An arginine on a helix stands out at this site on a bacterial DUF5619 domain-containing protein. In the starting antibody Fv, it forms a salt bridge with a glutamate of the heavy chain (HC), while the light chain (LC) reaches across neighboring hydrophobic side chains. Every structure and binding outcome here is computed rather than measured.

Target: MVMASNELLGFTGNHVRLTIDNPDLDLELATNMAKEKAEELSDDPMLLAWSNGKTGEYYPTADCGSSNKPPWLVFAESRGADIAININDGEYIFLYLAF

Starting Fv: VH: EVKLEESGGGLVQPGGSMKLSCAASGFTVGLYTTDWVRQSPEKGLEWVAEILYKSKGGAIHYAESVKGRFTVSRDDSKSSVYLQMNSLRAEDTGIYYCSGIIYAYWGQGTLVTVSA VL: QVVLTQSPGIMSASPGEKVTITCSASSSVSYFYWFQQKPGTSPKLWIYSISILASGVPARFRGSGSGTSYSLTISRMEAEDAATYYCQQLNWDSSTFGGGTKLEIK

Co-folded model of the target and the binder:
Amino acid sequence: MVMASNELLGFTGNHVRLTIDNPDLDLELATNMAKEKAEELSDDPMLLAWSNGKTGEYYPTADCGSSNKPPWLVFAESRGADIAININDGEYIFLYLAF
Amino acid sequence: EVKLEESGGGLVQPGGSMKLSCAASGFTVGLYTTDWVRQSPEKGLEWVAEILYKSKGGAIHYAESVKGRFTVSRDDSKSSVYLQMNSLRAEDTGIYYCSGIIYAYWGQGTLVTVSA
Amino acid sequence: QVVLTQSPGIMSASPGEKVTITCSASSSVSYFYWFQQKPGTSPKLWIYSISILASGVPARFRGSGSGTSYSLTISRMEAEDAATYYCQQLNWDSSTFGGGTKLEIK
């Protein structure tokens, strides 16, 4: 079952959706797959933020004070993130600054 | 090629003012965060201020030690970021760097000396 | 304001030796960087997002940590690694640096 992620509502950058049917998919594998995809779009992409929907872990954990958006999304957007790698409709999300 | 170059440093008396420039080339300065960081033998590296991505509000944040005395501005047409420093104190002495694209690029620094 | 305390302030290591530099925060931090600086040069971004090596940084470097405790590790010291290393934390609207660790080659 694929579920839409509201965490990326309003993201104005390049939103790449990947569907990975791998029962062993974890954060490490997802990170590597996202990096490979981001490198197809930019020579030296900088990972600014990520979210693990399986565990609820995310980075960075900065509190922006009053946003209804996840803190990792607010951080990355405010610093110009323009690539989102969205694995399995929000299961893993990686935000890159293309450069 | 991305380049950042600071200028405008020099000798100034306490209470004086000085404006630093950070000239950027190889990227659009308003699309990325720019930070001012200073360095002195006594304090090491010290974050001074940041100006964020323009399209998401372009917020400007200051270190408490400089709030109210320093002002950051950005001029996209000149591909530059500025640091206006007023009411300068001896403890503001140091090398001032501008850094861009989430600290990936740094200028060479410009020396500011506040001394009577 | 978050205070970052680096330890040690100065250390020496022989070629091939494992090096660990620590950075302790007075409260939890949100985003974390390491910088390398050699005399007469600007700082260089070395590690960002706690553990991601910046472009061009040798694979012998590793960053780790969470909460208030962070470290930079060199698996096998090389002469070119002699430098001063600074940690930095960033909250939403404020940032602080550690005092630096000067790493020397024996």

Residues are numbered sequentially along each chain, not by an antibody scheme. Each round makes one mutation in the current lead, initially the starting Fv, and is compared with that lead.

## Round 1: LC Y48S

LC Tyr48, a framework residue, rests against target Met46. With serine there, the design is predicted to bind far more weakly. Serine makes no stable contact, and a new hydrogen bond from LC Tyr31 to the target's Leu48 backbone does not compensate. The methionine probably needs a broad surface to lie against.

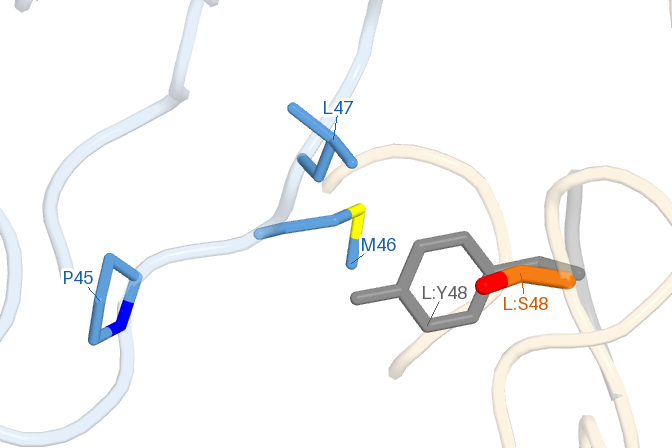
LC Y48S near target Met46, with the old side chain in gray, the new in orange and target residues in blue. Only one of the repeated predictions is pictured each time, with dashes for its possible hydrogen bonds; the description keeps to bonds found in a majority of the models.

## Round 2: LC W92Y

In CDR-L3, Trp92 covers target Cys64, Val74, Phe75 and Ser78, and its backbone hydrogen-bonds to Arg79. Predicted binding is about the same with tyrosine, so the lead stays. Only the Val74 contact and the backbone bond survive, suggesting that the larger ring's extra reach is dispensable.

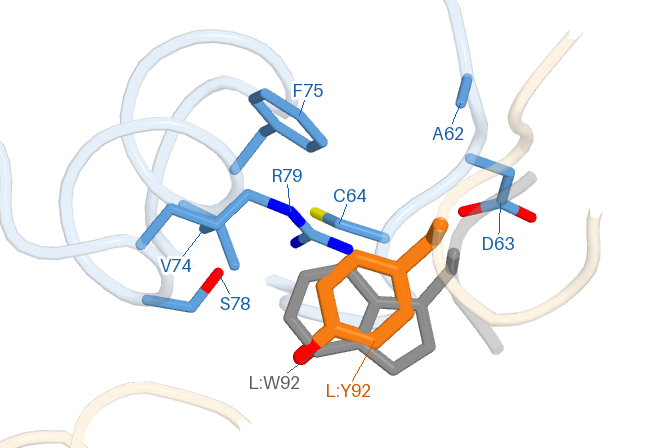
LC W92Y with target Cys64, Val74, Phe75, Ser78 and Arg79.

## Round 3: HC L52F

Leu52 of CDR-H2 lies against target Ser78 and Arg79. The phenylalanine variant is predicted to bind more weakly and is dropped. It touches the same pair, but backbone hydrogen bonds from HC Tyr53 to target Ser78 and LC Trp92 to target Arg79 disappear, as does HC Tyr32's contact with target Phe99. The bulkier ring may push the loops off the helix.

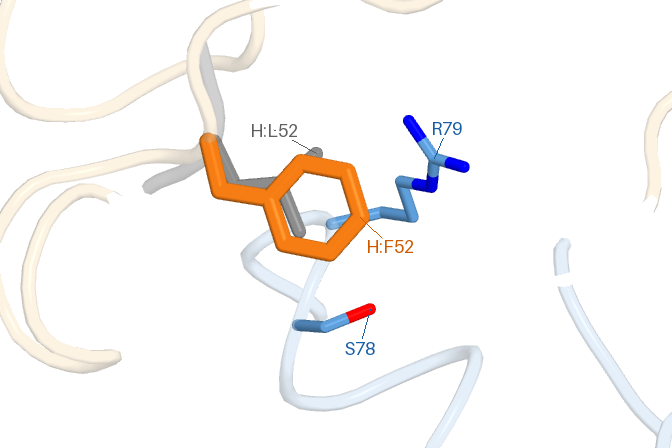
HC L52F beside target Ser78 and Arg79.

## Round 4: LC S49H

Ser49 in CDR-L2 only grazes target Leu47 and Tyr59. Histidine is predicted to bind more weakly, although it contacts both, adds target Leu48 and hydrogen-bonds to the backbone of both leucines. The contacts don't explain the loss; burying a larger polar ring may cost more than it returns. Serine stays.

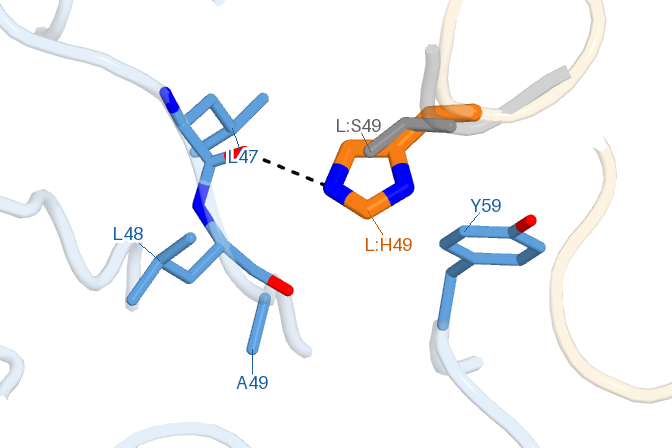
LC S49H among target Leu47, Leu48, Ala49 and Tyr59.

## Round 5: LC Y48E

Glutamate now replaces the framework tyrosine that meets target Met46. The design is predicted to bind much more weakly, so tyrosine remains. Glutamate merely brushes target Met46 and Leu47. Like serine, it offers little hydrophobic surface, which is the likely shared problem.

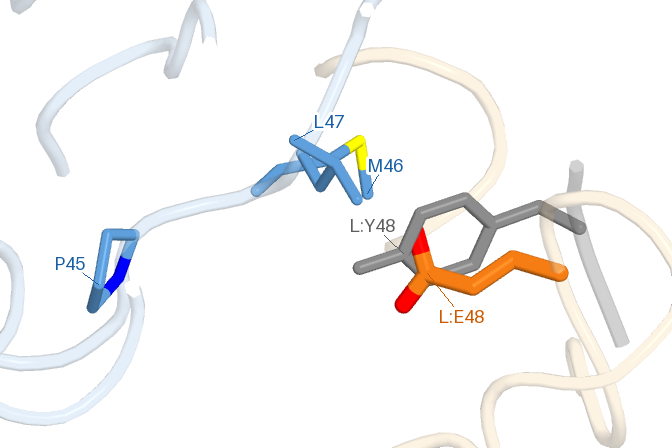
LC Y48E near target Pro45, Met46 and Leu47.

## Round 6: LC S55K

Ser55 of CDR-L2 sits just within reach of target Asp44. Lysine leaves predicted binding essentially unchanged and is not kept. It lies against the aspartate without forming a salt bridge, and opposite charges may gain little at what is probably an exposed edge.

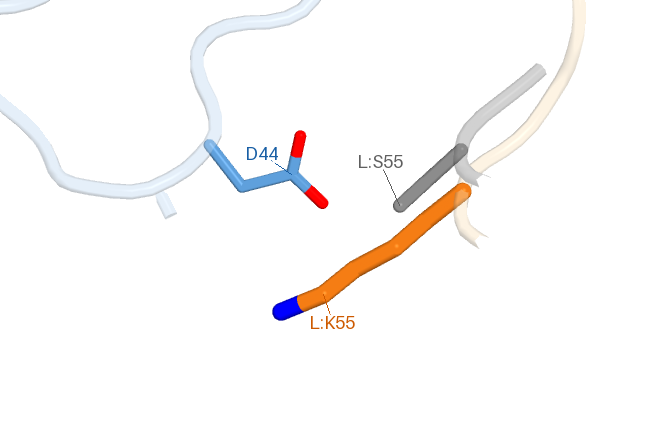
LC S55K beside target Asp44.

## Round 7: HC Y53F

Tyr53 in CDR-H2 touches target Arg79 and Gly80 and makes a backbone-to-backbone hydrogen bond with Ser78. Removing its hydroxyl makes no real difference to predicted binding, and the lead stands. Phenylalanine preserves all three contacts, so the ring and main chain appear to do the work.

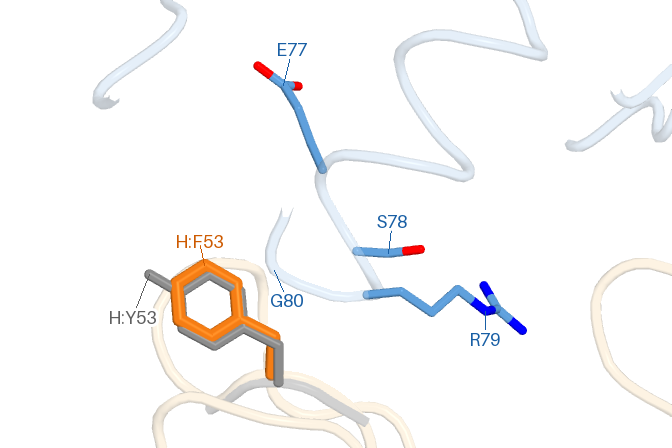
HC Y53F with target Glu77, Ser78, Arg79 and Gly80.

## Round 8: LC L90Y

CDR-L3's Leu90 leans on target Phe75. The tyrosine variant is expected to bind about as tightly and is set aside. It retains Phe75 and adds packing and a hydrogen bond with target Arg79, perhaps only replacing interactions the arginine had with water.

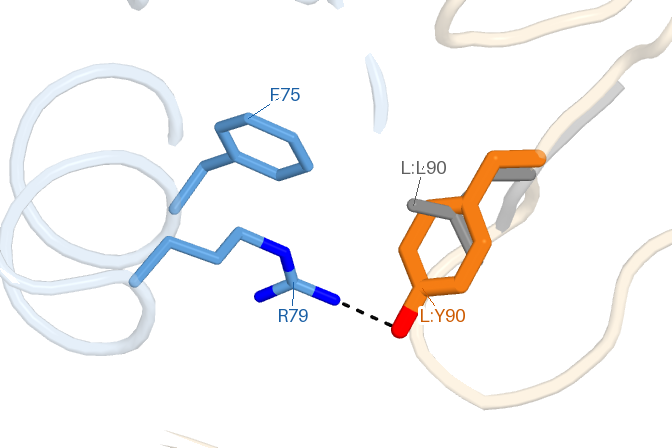
LC L90Y next to target Phe75 and Arg79.

## Round 9: HC Y105W

Tyr105 of CDR-H3 is one of several HC residues around target Phe99. With tryptophan, predicted binding holds level and the lead is unchanged. The new ring hardly reaches Phe99, while LC Tyr48 gains a hydrogen bond to the target's Leu47 backbone. The two shifts may cancel.

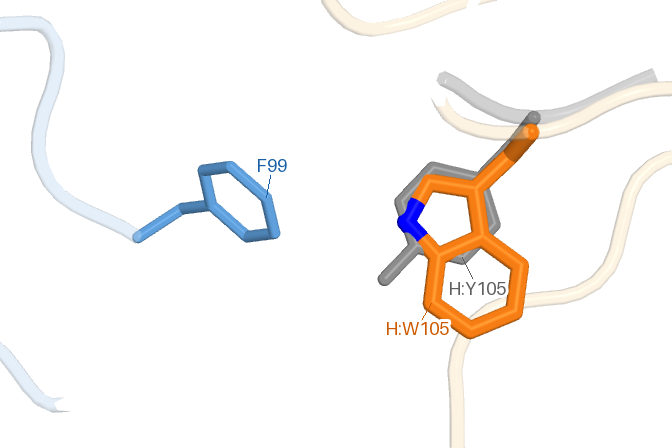
HC Y105W beside target Phe99.

## Round 10: LC Y31R

In CDR-L1, Tyr31 nestles among target Tyr59, Pro60 and Phe75. Arginine is predicted to bind far more weakly and is discarded. The modelled complex is too uncertain to read contacts from, but a long, positively charged side chain plausibly suits this hydrophobic patch poorly, especially with target Arg79 nearby.

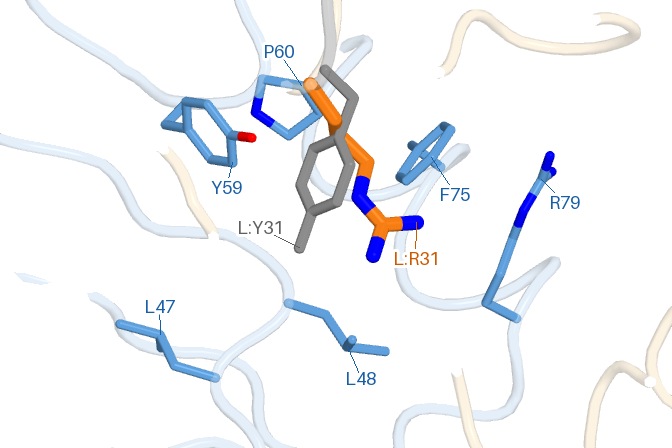
LC Y31R with target Tyr59, Pro60, Phe75 and Arg79.

## Round 11: HC I102N

Ile102 of CDR-H3 contacts target Met46, Leu48, Arg79 and Leu97. The asparagine variant is predicted to bind more tightly and becomes the current lead.

Asparagine touches only Met46 and Leu48. HC Thr33 gains a hydrogen bond to the target's Ser78 backbone and HC Ile101 reaches target Leu97, while HC Leu52, HC Tyr53 and LC Trp92 lose contacts with target Arg79. Replacing the branched side chain may let the loops settle differently, though this mixed exchange gives no clear cause.

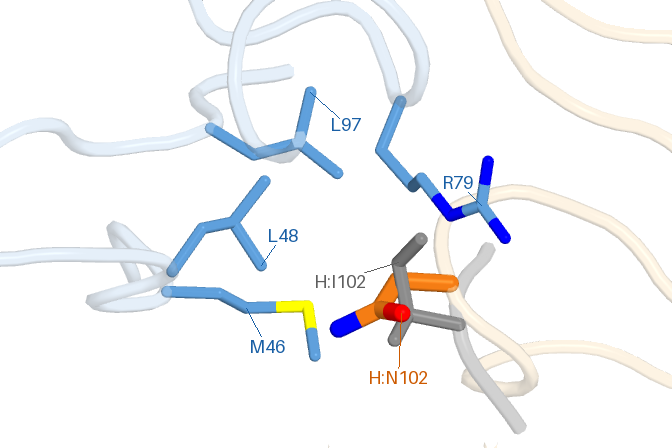
HC I102N among target Met46, Leu48, Arg79 and Leu97.

## Round 12: HC Y32W

In the new lead, CDR-H1's Tyr32 lies on target Leu97 and Phe99 and hydrogen-bonds to the Ala98 backbone. Tryptophan is predicted to bind similarly and is not adopted. It keeps the packing without the hydrogen bond; meanwhile HC Tyr53 regains target Arg79 and HC Tyr105 loses Phe99. Either aromatic ring seems adequate.

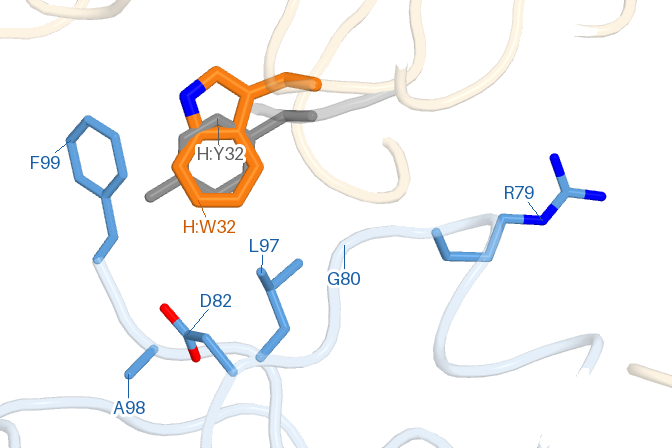
HC Y32W near target Leu97, Ala98 and Phe99.

## Round 13: LC Y31Q

Glutamine takes the place of the tyrosine among target Tyr59, Pro60 and Phe75. Predicted binding barely moves, and the lead keeps tyrosine. Glutamine still touches Tyr59 and Phe75, and hydrogen-bonds to Tyr59 and the target's Leu48 backbone. Other contacts shuffle, including a new salt bridge from HC Asp35 to target Arg79. A ring is apparently optional, so arginine's trouble was more likely charge or length.

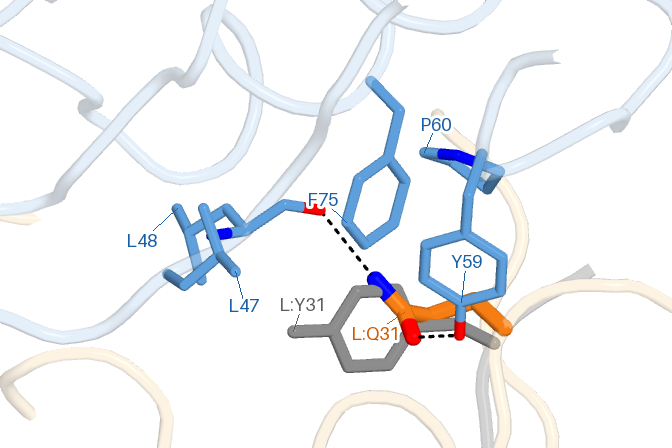
LC Y31Q with target Leu48, Tyr59, Pro60 and Phe75.

## Round 14: LC V29E

Val29 in CDR-L1 makes only glancing contact with target Thr61. With glutamate, the design is predicted to bind more tightly and takes over as the current lead.

Glutamate itself just skims target Thr61, Ala62 and Asp63. The three Arg79 contacts lost in round 11 return, while that round's two gains vanish, along with LC Ser30's contact with target Ala62. The benefit is probably indirect, perhaps through the loop's shape.

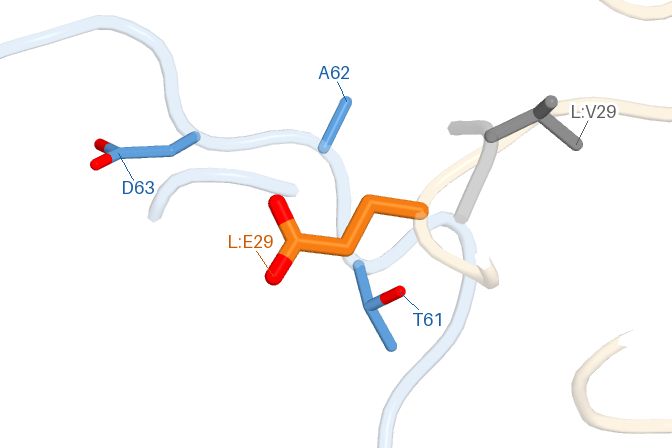
LC V29E beside target Thr61, Ala62 and Asp63.

## Round 15: LC S55L

Leucine replaces the serine on the fringe of target Asp44. The prediction shows no appreciable change in binding, so serine stays. Leucine scarcely meets the aspartate, and HC Tyr53 loses its packing against target Ser78. As with lysine, this position seems too peripheral to matter much.

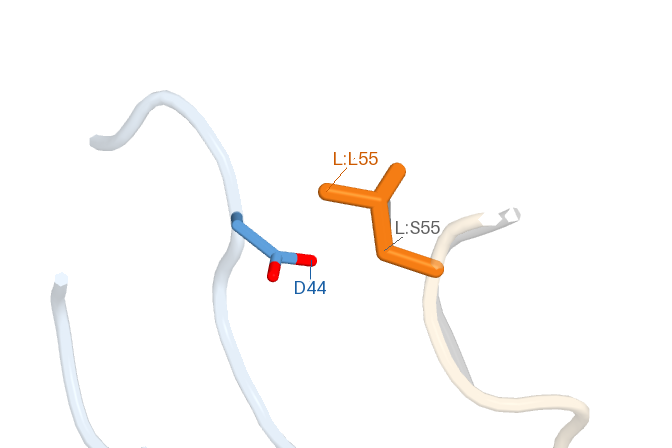
LC S55L near target Asp44.

## Round 16: LC N91G

Asn91 of CDR-L3 lightly brushes target Ala62, Phe75 and Arg79. Glycine is predicted to bind more tightly and is carried forward. Its own contacts remain faint, but neighboring LC Trp92 gains packing against target Asp63 and Phe75, while HC Lys56 loses a hydrogen bond to the target's Gly10 backbone. Glycine's flexibility may let the tryptophan seat more fully.

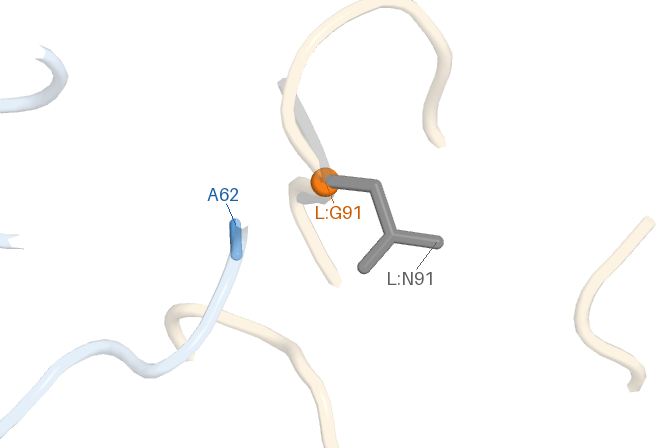
LC N91G beside target Ala62.

## What this target wants

The best design combines HC I102N with LC V29E/N91G. It is predicted to bind far more tightly than the starting Fv, with a confidently modelled interface.

Final Fv: VH: EVKLEESGGGLVQPGGSMKLSCAASGFTVGLYTTDWVRQSPEKGLEWVAEILYKSKGGAIHYAESVKGRFTVSRDDSKSSVYLQMNSLRAEDTGIYYCSGINYAYWGQGTLVTVSA VL: QVVLTQSPGIMSASPGEKVTITCSASSSESYFYWFQQKPGTSPKLWIYSISILASGVPARFRGSGSGTSYSLTISRMEAEDAATYYCQQLGWDSSTFGGGTKLEIK

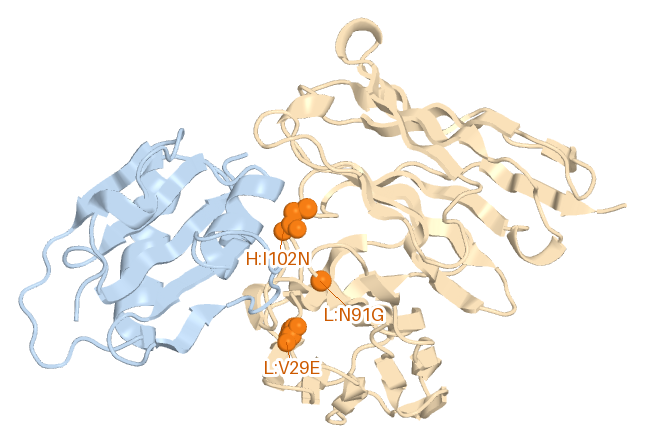
The final complex, with the target in pale blue, the binder in pale orange and the mutated side chains as orange spheres.

The predictions favor a broad hydrophobic side chain at LC 48, where tyrosine covers target Met46, and a neutral residue at LC 31, tyrosine or glutamine, against target Tyr59 and Phe75. Along the target helix, they favor leucine at HC 52 and accept either aromatic tried at HC 53 and LC 92, whose backbones bond to Ser78 and Arg79. The HC Glu50 salt bridge to target Arg79 is present at both start and finish, though never tested by mutation. Around target Phe99, tyrosine and tryptophan serve equally at HC 32 and HC 105.

The predicted gains come from asparagine at HC 102, glutamate at LC 29 and glycine at LC 91, which seem to help their neighbors fit rather than gripping the target themselves. The predictions argue against serine or glutamate at LC 48, arginine at LC 31, and added bulk at HC 52 or LC 49. Extra contacts alone, as at LC 55 and LC 90, bring no predicted gain.